# Residue replacements in a three-helix minibinder against the flagellar protein FliL

The target is the flagellar protein FliL from *Anaerobiospirillum thomasii*.

Target sequence: MFNKLALLCAIPFMTMTANVYAEEVPAADPNALENAMTEQVEVGYFDIKPDIVTNLAQSDSKERLHYVRLKANIMVMDSNDLPLLQEREALIKDTIISILGSKVFSDVNKPTSREEIRSECLQKISDMMYEKDGRNIVQDFLIINFLYQ

Starting binder sequence: SEEERRLRRLLLRLVWVHSKAVERKLEAAGVSPEEAGEIAHIVKRATLEIVSKNPDAETYEILKPITAALLQ

Folding the sequences together gives this model.
Amino acid sequence: MFNKLALLCAIPFMTMTANVYAEEVPAADPNALENAMTEQVEVGYFDIKPDIVTNLAQSDSKERLHYVRLKANIMVMDSNDLPLLQEREALIKDTIISILGSKVFSDVNKPTSREEIRSECLQKISDMMYEKDGRNIVQDFLIINFLYQ
Amino acid sequence: SEEERRLRRLLLRLVWVHSKAVERKLEAAGVSPEEAGEIAHIVKRATLEIVSKNPDAETYEILKPITAALLQ
Repeated sequence: MFNKLALLCAIPFMTMTANVYAEEVPAADPNALENAMTEQVEVGYFDIKPDIVTNLAQSDSKERLHYVRLKANIMVMDSNDLPLLQEREALIKDTIISILGSKVFSDVNKPTSREEIRSECLQKISDMMYEKDGRNIVQDFLIINFLYQ
Repeated sequence: SEEERRLRRLLLRLVWVHSKAVERKLEAAGVSPEEAGEIAHIVKRATLEIVSKNPDAETYEILKPITAALLQ
């Protein structure tokens, strides 16, 4: 519910800025959205192999060491972009390890942790890929298995 | 659920279409490709976060007409 207010305000505002600029170049295609939504582009999935295993941060020096194992893949809307993910595999893995290694056990051992980690990984991998390649190809980060102990 | 997963995939495709439409609209209006790409990336990042937290039909019905307007 709370994030719906941001959607109601932020996305229309960003879209209106683009529409104001485009008033000078009218285009009329009543089926444009339907065509774009149904355009055949083969989705691609990049498996992160091997599973990421890394230590969590300790909340204090007396806490026992905890670790996580993450099995995940990355979704792109166009499978022709998979080689770019392959080229950046080491940086992608390093980004994931950095995110996980910054978390203490209490960050992980809560009901919302899986979605929070998914969202943070998605955003940071997307930003890294855009910075390196000028292209925003990462569409989703899919957690297949997430274990911690 | 299966319907929830289908809606999420549909929303992700709509976000992808929306981001490309933002970029192309800005370029058509004379914004440099570099600046148009930067704006589209920022918009996509924000939109993906909202969709991730709200993968529901209401979110789809809000984003859909906005995207359609951009494609005009």

The structures and the verdicts below are all computed, from predicted models judged at the binding interface, and none is measured.

## p.Glu49Thr and p.Ser52Trp

On the binder's second helix, Glu49 only grazes the target's Gln123, while Ser52 hydrogen-bonds to the target's Arg118. If Glu49 becomes Thr and Ser52 becomes Trp, does the calculation favor the variant over the starting design?

It is strongly disfavored by the calculation, and the starting design remains the incumbent. The model settles on no reliable placement, so there are no new contacts to read. Trp is far larger than Ser, and its bulk may not fit here.

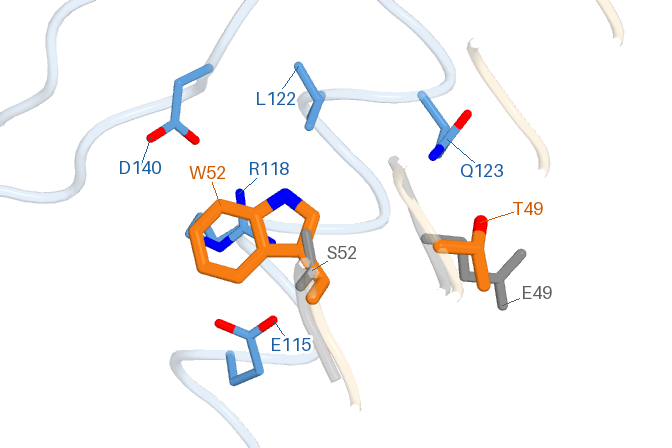
Close-up of p.Ser52Trp and p.Glu49Thr, with the variant laid onto the earlier design's pose: old side chains gray, new ones orange, and target residues, including Arg118 and Gln123, blue. Each close-up shows one of several predicted models, with close polar atoms joined by dashes; some don't hold up in repeat predictions, and the text doesn't count them.

## p.Leu12Glu, p.Ile50Gln and p.Thr67Val

Leu12, on helix 1, packs against the target's Asp140, and its backbone hydrogen-bonds to Gln139. Ile50, on helix 2, rests on the target's Leu7 and Ile11, and Thr67, on helix 3, rests on Leu33. What happens when the three become Glu, Gln and Val?

The variant is strongly disfavored by the calculation, so the incumbent stays. Its pose is too uncertain to assign contacts. One plausible contributor is Glu12, whose negative charge would sit near the target's Asp140, also negative.

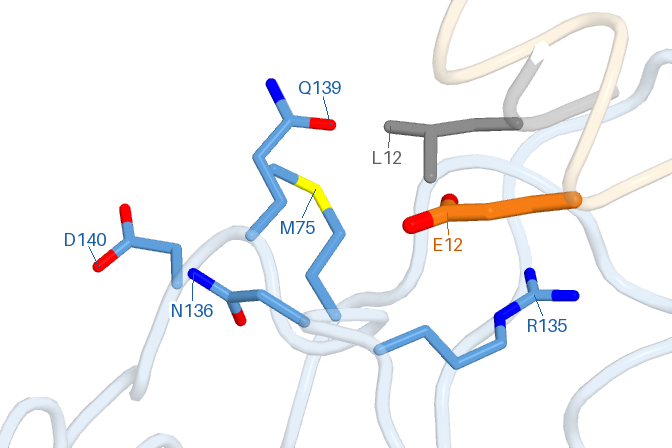
Close-up of p.Leu12Glu, with the target's Met75, Gln139 and Asp140 among the residues drawn.

## p.Leu10Gln and p.Trp16Arg

Both positions lie on helix 1. Leu10 packs on the target's Met37, and Trp16 covers Val41 and Met77. Can Gln and Arg take over?

The calculation strongly disfavors this pair, and neither replacement is kept. Again no dependable pose emerges. Both replacements put a polar or charged side chain where a hydrophobic one met hydrophobic target residues, which probably costs predicted binding.

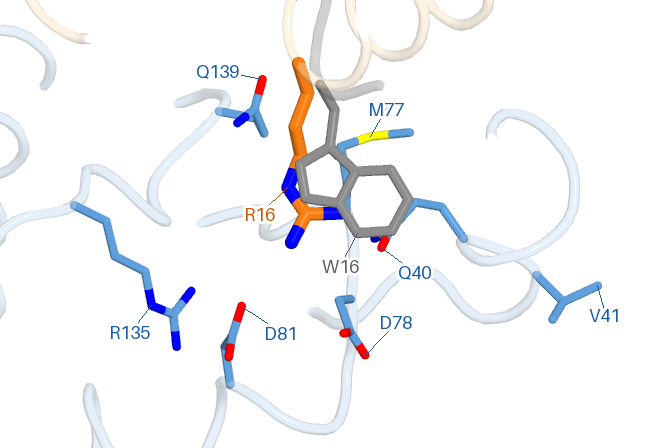
Close-up of p.Trp16Arg, with the target's Val41, Met77 and Gln139 among the residues drawn.

## p.Leu14Ser and p.Leu63Ile

Leu14, on helix 1, packs on the target's Met37. Leu63, on helix 3, lightly brushes Ile11. How does the variant with Ser14 and Ile63 compare?

It is neither favored nor disfavored by the calculation, and the incumbent is retained. The pose shifts: Ser14 now sits against the target's Leu33, and Ile63 still only brushes Ile11. The binder's Arg8 trades its salt bridge with Asp140 for one with Glu87, Arg5 packs on Asp133, and Leu12 loses its backbone hydrogen bond to Gln139. These gains and losses may roughly cancel.

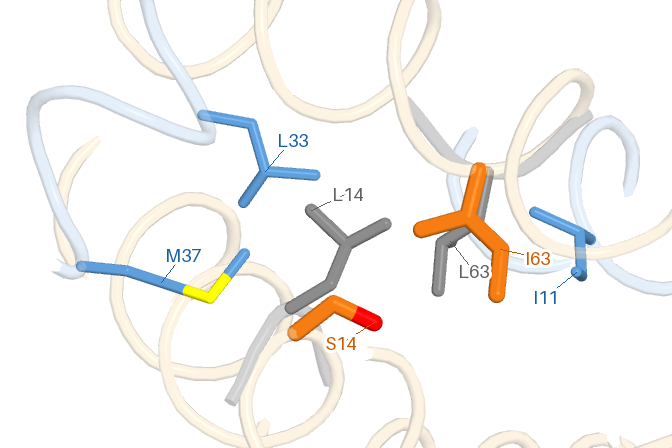
Close-up of p.Leu14Ser and p.Leu63Ile, with the old binder laid onto the new pose and the target's Ile11, Leu33 and Met37 drawn.

## p.Glu34Phe and p.Leu48Met

On helix 2, Glu34 makes slight contact with the target's Tyr130, and Leu48 makes slight contact with Leu122, Gln123, Val138 and Gln139. Would Phe34 and Met48 do more?

The variant is disfavored by the calculation and is not carried forward. Phe34 still only skims Tyr130, and Met48 keeps just light contact with Leu122 and Gln139. Elsewhere, packing is lost between the binder's Leu10 and Met37, Leu12 and Asp140, and Arg45 and Asp127. The added aromatic ring apparently gains too little to offset this.

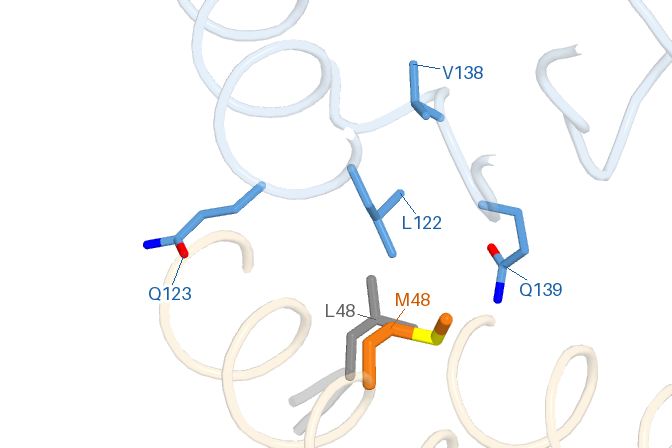
Close-up of p.Leu48Met, with the target's Leu122, Gln123, Val138 and Gln139 drawn.

## p.Lys25Arg and p.Ile66Val

Lys25, near the end of helix 1, packs on the target's Ala22. Ile66, on helix 3, packs on Ile11, Pro12 and Thr15. Both replacements are conservative: Arg keeps the positive charge, and Val stays hydrophobic. Do they pass unnoticed?

They do not: the calculation disfavors the variant, and the incumbent stands. With no trustworthy pose there are no contacts to explain why, and the result remains open.

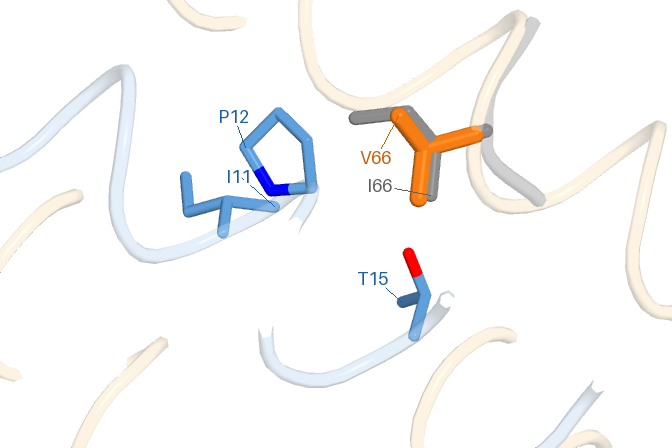
Close-up of p.Ile66Val, with the target's Ile11, Pro12 and Thr15 drawn.

## p.Leu12Val and p.Leu71Val

Leu12 makes the backbone hydrogen bond to the target's Gln139 and packs on Asp140. Leu71, near the end of helix 3, packs on Ala32 and Leu33. What if each Leu is trimmed to Val?

Trimming both is disfavored by the calculation, and both Leu residues stay. The variant's contacts cannot be read with confidence. Val is smaller than Leu, so it may simply cover less of the target.

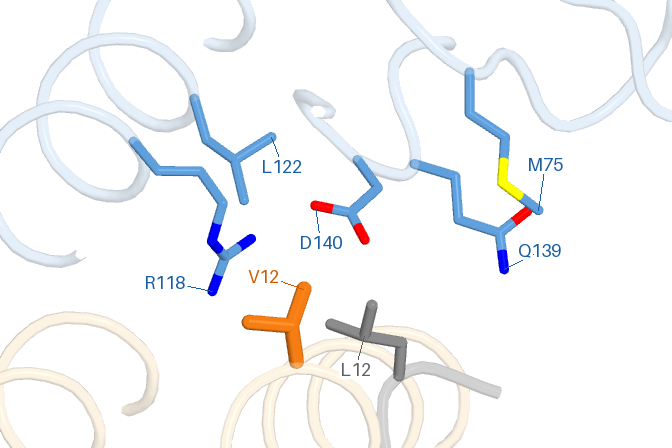
Close-up of p.Leu12Val, with the target's Met75, Gln139 and Asp140 among the residues drawn.

## p.Arg13Lys and p.Lys44Asn

Arg13, on helix 1, packs on the target's Met37 and Met77, and its side chain hydrogen-bonds to the backbone of Glu39. Lys44, on helix 2, packs on Asn136, hydrogen-bonds to the side chains of Asn136 and Gln139, and also reaches the backbone of Asn136 and Val138. Does the variant with Lys13 and Asn44 hold up?

It is strongly favored by the calculation and becomes the incumbent, with both replacements carried forward. Lys13 keeps its packing and bonds to the backbone of both Met37 and Glu39. Asn44 makes fewer hydrogen bonds, keeping the one to Gln139 and its packing on Asn136. The binder's Trp16 leaves Val41 but gains Asn136 and Gln139, and Leu48 now packs on Gln139. The shorter Asn may make room for these neighbors, though the two replacements are not separated.

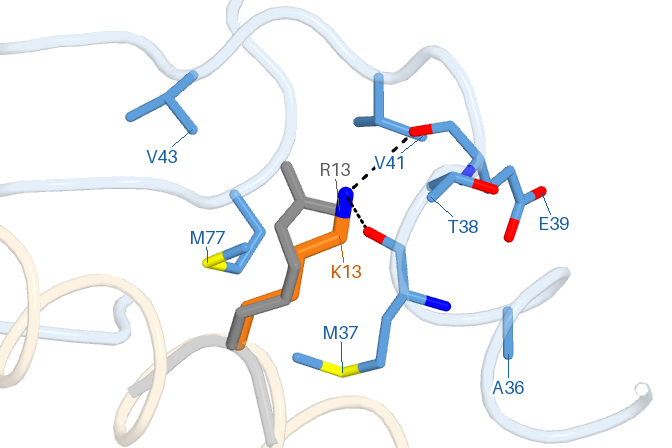
Close-up of p.Arg13Lys, with the target's Met37, Glu39 and Met77 among the residues drawn.

## p.Lys13Arg and p.Leu48Phe

In the incumbent, Lys13 packs on the target's Met37 and Met77 and bonds to the backbone of Met37 and Glu39, while Leu48 packs on Gln139. Suppose position 13 returns to Arg and Leu48 becomes Phe. Is that an improvement?

The calculation strongly disfavors it, so Lys13 and Leu48 stay. No firm pose is predicted. Phe is bulkier than Leu and may not fit at 48, but the return to Arg13 could also contribute.

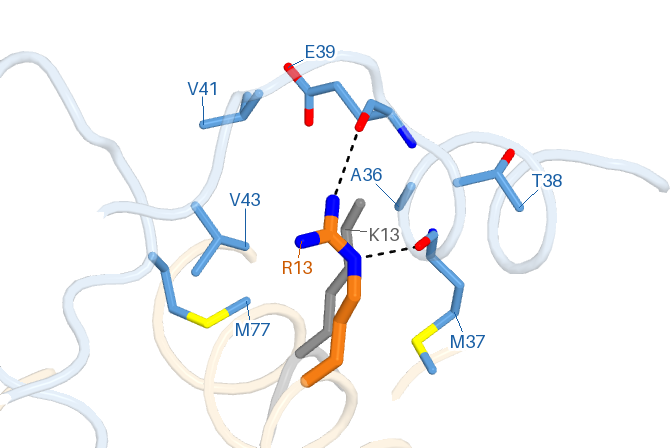
Close-up of p.Lys13Arg, with the target's Met37, Glu39 and Met77 among the residues drawn.

## p.Arg8Lys and p.Trp16Tyr

Arg8, on helix 1, forms a salt bridge with the target's Asp140 despite lying near the like-charged Arg118. Trp16 packs on Met77, Asn136 and Gln139. Can Lys and Tyr, each chemically similar, stand in?

This variant is disfavored by the calculation, leaving the incumbent in place. Lys8 reproduces both of Arg8's charge relationships. Tyr16 keeps Met77 and Gln139 but loses Asn136, and the binder's Asn44 and Glu49 lose hydrogen bonds to Gln139 and Gln123. Tyr's smaller aromatic side chain may cover too little.

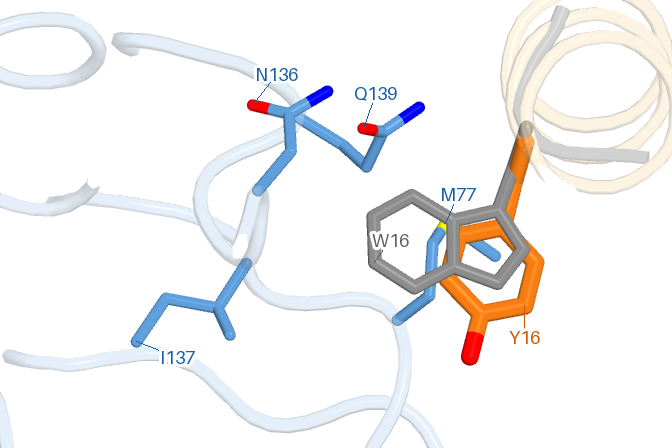
Close-up of p.Trp16Tyr, with the target's Met77, Asn136, Ile137 and Gln139 drawn.

## p.Leu26Ala, p.Ala29Leu and p.Asn44Gly

Leu26 and Ala29, late in helix 1, both pack on the target's Tyr21. Asn44 packs on Asn136 and hydrogen-bonds to Gln139. What follows if they become Ala, Leu and Gly?

The triple replacement is disfavored by the calculation, and none of it is kept. Ala26 and Gly44 have no steady target contact, and Leu29 only skims Tyr21. Trp16 and His41 lose their contacts with Asn136, although Trp16 regains Val41 and Leu48 gains Leu122. Gly has no side chain to replace Asn44's hydrogen bond, which may be part of the cost.

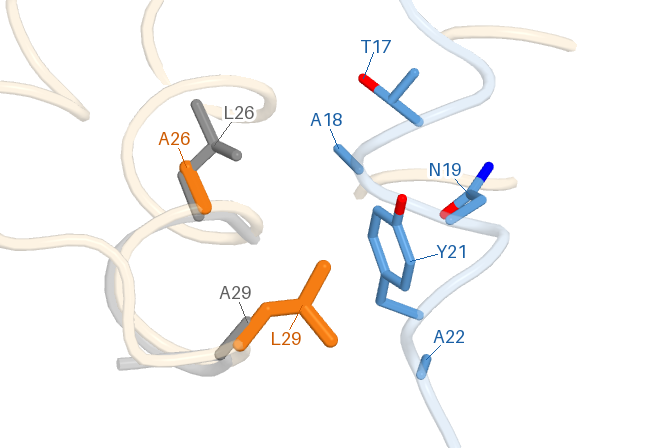
Close-up of p.Ala29Leu and p.Leu26Ala, with the target's Tyr21 and Ala22 among the residues drawn.

## p.Glu38Arg and p.Ile62Thr

Glu38, early in helix 2, packs on the target's Tyr130 and makes a backbone hydrogen bond to it. Ile62, on helix 3, packs on Leu7 and Leu8. Does the variant with Arg38 and Thr62 gain or lose?

It is favored by the calculation and becomes the incumbent, carrying both replacements forward. Yet the visible contacts shrink: Arg38 keeps only the backbone hydrogen bond, Thr62 has no steady contact, Trp16 loses Asn136, and Glu49 loses its bond to Gln123. The contacts do not explain the gain.

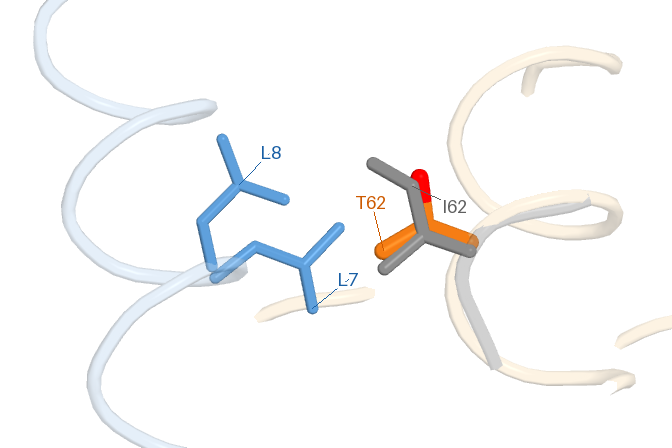
Close-up of p.Ile62Thr, with the target's Leu7 and Leu8 drawn.

## p.Val43Phe and p.Asn44Gln

Val43, on helix 2, has no steady target contact. Its neighbor Asn44 packs on the target's Asn136 and hydrogen-bonds to Gln139. Would Phe43 and the longer amide Gln44 help?

The calculation strongly disfavors the variant, and the incumbent is unchanged. The pose shifts. Phe43 reaches Met14, and small gains appear at the binder's Ala29, Asp56 and Thr62, but Gln44 loses the bond to Gln139, His41 loses its bond to Asn136, and Leu48 loses its packing on Gln139. The larger side chains may disturb a close fit.

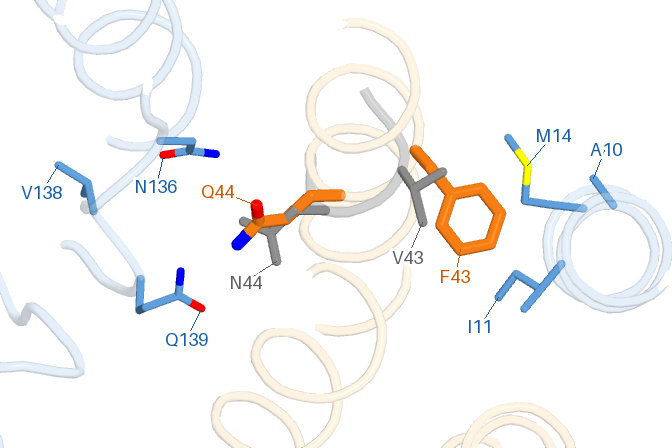
Close-up of p.Asn44Gln and p.Val43Phe, with the target's Met14, Asn136 and Gln139 among the residues drawn.

## p.Gly37Leu and p.Asn44Tyr

Gly37, at the start of helix 2, makes a backbone hydrogen bond to the target's Tyr130. Asn44 again offers its packing on Asn136 and its bond to Gln139. How do Leu37 and Tyr44 fare?

They are strongly disfavored by the calculation, so Gly37 and Asn44 remain. Locally the contacts look rich: Leu37 packs on Tyr130 and Gly134, and Tyr44 keeps Asn44's contacts while adding a bond to the backbone of Val138. But the pose shifts, and Leu12's backbone bond to Gln139 and Leu48's packing on it disappear. Added bulk may push the binder out of place.

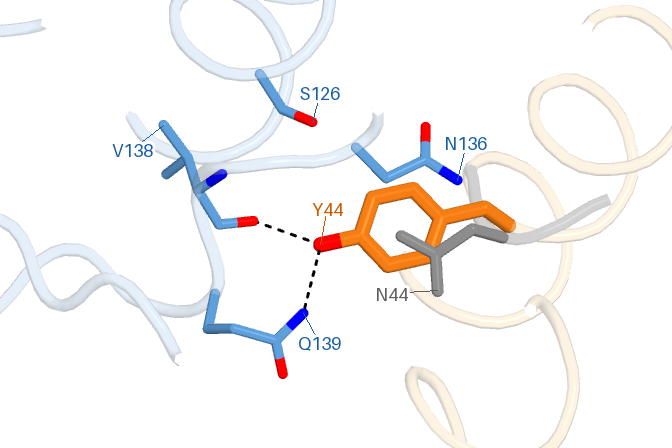
Close-up of p.Asn44Tyr, with the target's Ser126, Asn136, Val138 and Gln139 drawn.

## p.His18Met and p.Ile66Met

In the incumbent, neither His18 on helix 1 nor Ile66 on helix 3 has a steady target contact. Does changing both to Met matter?

The variant is neither favored nor disfavored by the calculation, and it is not adopted. Neither Met gains a steady contact; the only change is that the binder's Gln72 packs on Ala28. Little change is unsurprising where the side chains hardly meet the target.

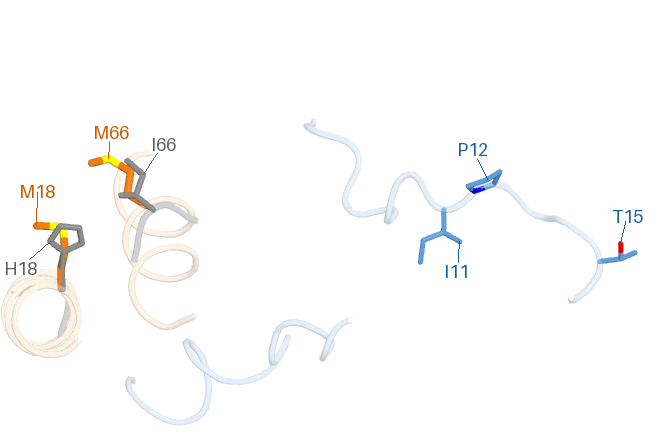
Close-up of p.Ile66Met and p.His18Met, with the target's Ile11, Pro12 and Thr15 drawn.

## p.Leu12Tyr and p.Arg45Gln

Leu12 packs on the target's Met75 and Asp140, with its backbone bonded to Gln139. Arg45, on helix 2, forms a salt bridge with Asp127 and both packs on and hydrogen-bonds to Gln123. What do Tyr12 and Gln45 do instead?

Together they are strongly disfavored by the calculation, and the incumbent holds. Tyr12 keeps the packing and bonds to Arg118, but the backbone bond to Gln139 goes. Gln45 loses the salt bridge while bonding to Gln123, Ser126 and Asp127. The pose shifts, and Asn44 and Leu48 lose their contacts with Gln139. Tyr's greater size at 12 may drive the shift.

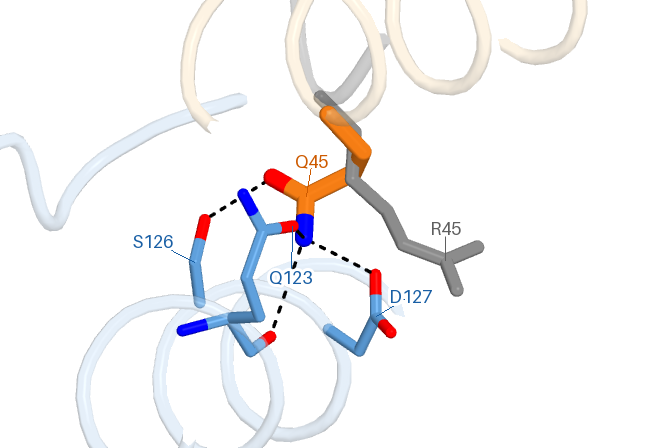
Close-up of p.Arg45Gln, with the target's Gln123, Ser126 and Asp127 drawn.

## p.Ala69Val and p.Leu71Phe

On helix 3, Ala69 faintly touches the target's Val20, and Leu71 packs on Ala32 and Leu33. Is there room for Val69 and Phe71?

The calculation rates the variant level with the incumbent, which is kept. Phe71 holds Ala32 and Leu33 and adds Ala36, while Val69 only touches Asn19. In a shifted pose, the binder's Thr47 gains Ile11, but Gly37 loses its backbone bond to Tyr130 and Lys64 its packing on Leu33. Gains and losses may balance.

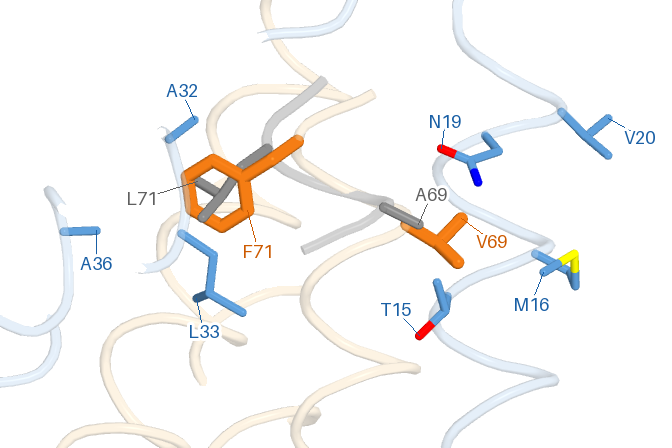
Close-up of p.Leu71Phe and p.Ala69Val, with the target's Ala32, Leu33 and Ala36 among the residues drawn.

## p.Arg9Met, p.Arg45Gln and p.Ala46Glu

Arg9, on helix 1, hydrogen-bonds to the target's Tyr45. Arg45 has its salt bridge with Asp127 and its contacts with Gln123, and Ala46 touches nothing steadily. With Met, Gln and Glu in their places, which way does the calculation lean?

The variant is favored by the calculation and becomes the incumbent, with all three replacements carried forward. Met9 now packs on Met75, Gln45 keeps just a hydrogen bond to Ser126, and Glu46 still has no steady contact. The pose shifts, and Gln72 packs on Ala28. Contact between two hydrophobic Met side chains may help, but no single replacement can be credited.

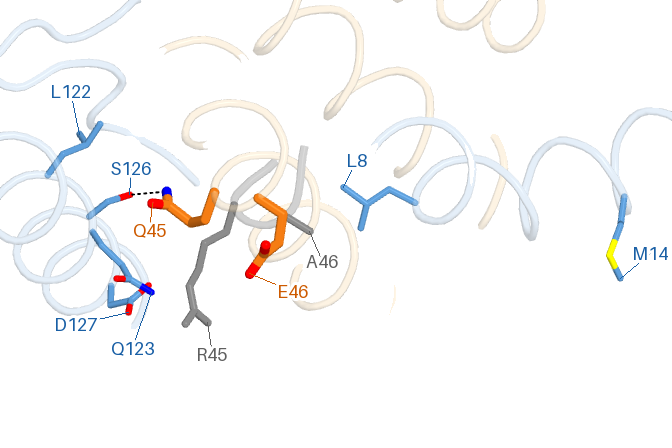
Close-up of p.Arg45Gln and p.Ala46Glu, with the target's Gln123, Ser126 and Asp127 among the residues drawn.

## The best design overall

This last incumbent is the best design overall, strongly favored by the calculation over the starting one. It carries Met9, Lys13, Arg38, Asn44, Gln45, Glu46 and Thr62.

Best binder sequence: SEEERRLRMLLLKLVWVHSKAVERKLEAAGVSPEEAGRIAHIVNQETLEIVSKNPDAETYETLKPITAALLQ

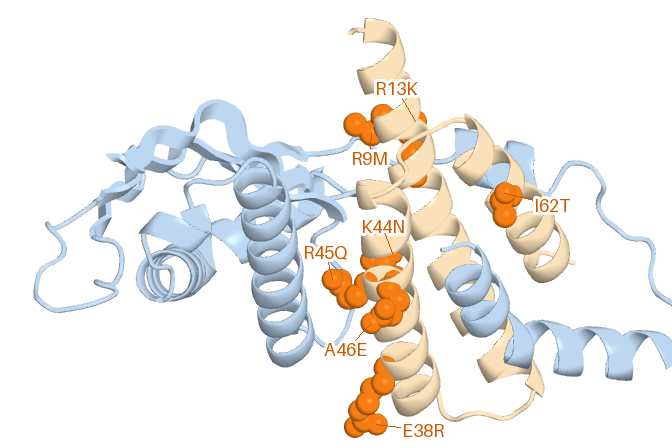
The whole final complex, target pale blue and binder pale orange, with the side chains that differ from the start shown as orange spheres.

## What this target wants from a binder

The predictions favor a hydrophobic helix 1. Position 12 suits Leu, beside the target's Met75 and Asp140: Glu, Val and Tyr are all disfavored there, though always in company. Position 16 suits the broad aromatic Trp, over Met77 and Gln139; Arg and Tyr both fare worse, again alongside other changes. Met9 and Lys13 belong to favored combinations. Position 14 is more tolerant, since Ser in place of Leu comes out level.

On helix 2, small and polar seems best near the target's Asn136 and Gln139. Asn44 arrives in a strongly favored pair, while variants with Gly, Gln or Tyr there are disfavored. Leu suits 48 better than Met or Phe, and Gly37 is best left small, with the same caution about partners. Gln45 appears in both a disfavored and a favored variant, so its value seems to depend on its companions.

On helix 3, position 71 wants a hydrophobic side chain large enough to cover Ala32 and Leu33: Phe matches Leu, while the variant with the smaller Val is disfavored.

The things to avoid are polar or charged side chains facing the target's Met37 and Met77, negative charge beside Asp140, and bulk that shifts the pose. Extra local contacts are no guarantee: Tyr44 gains one in a strongly disfavored variant, while Thr62 loses its own in a favored one.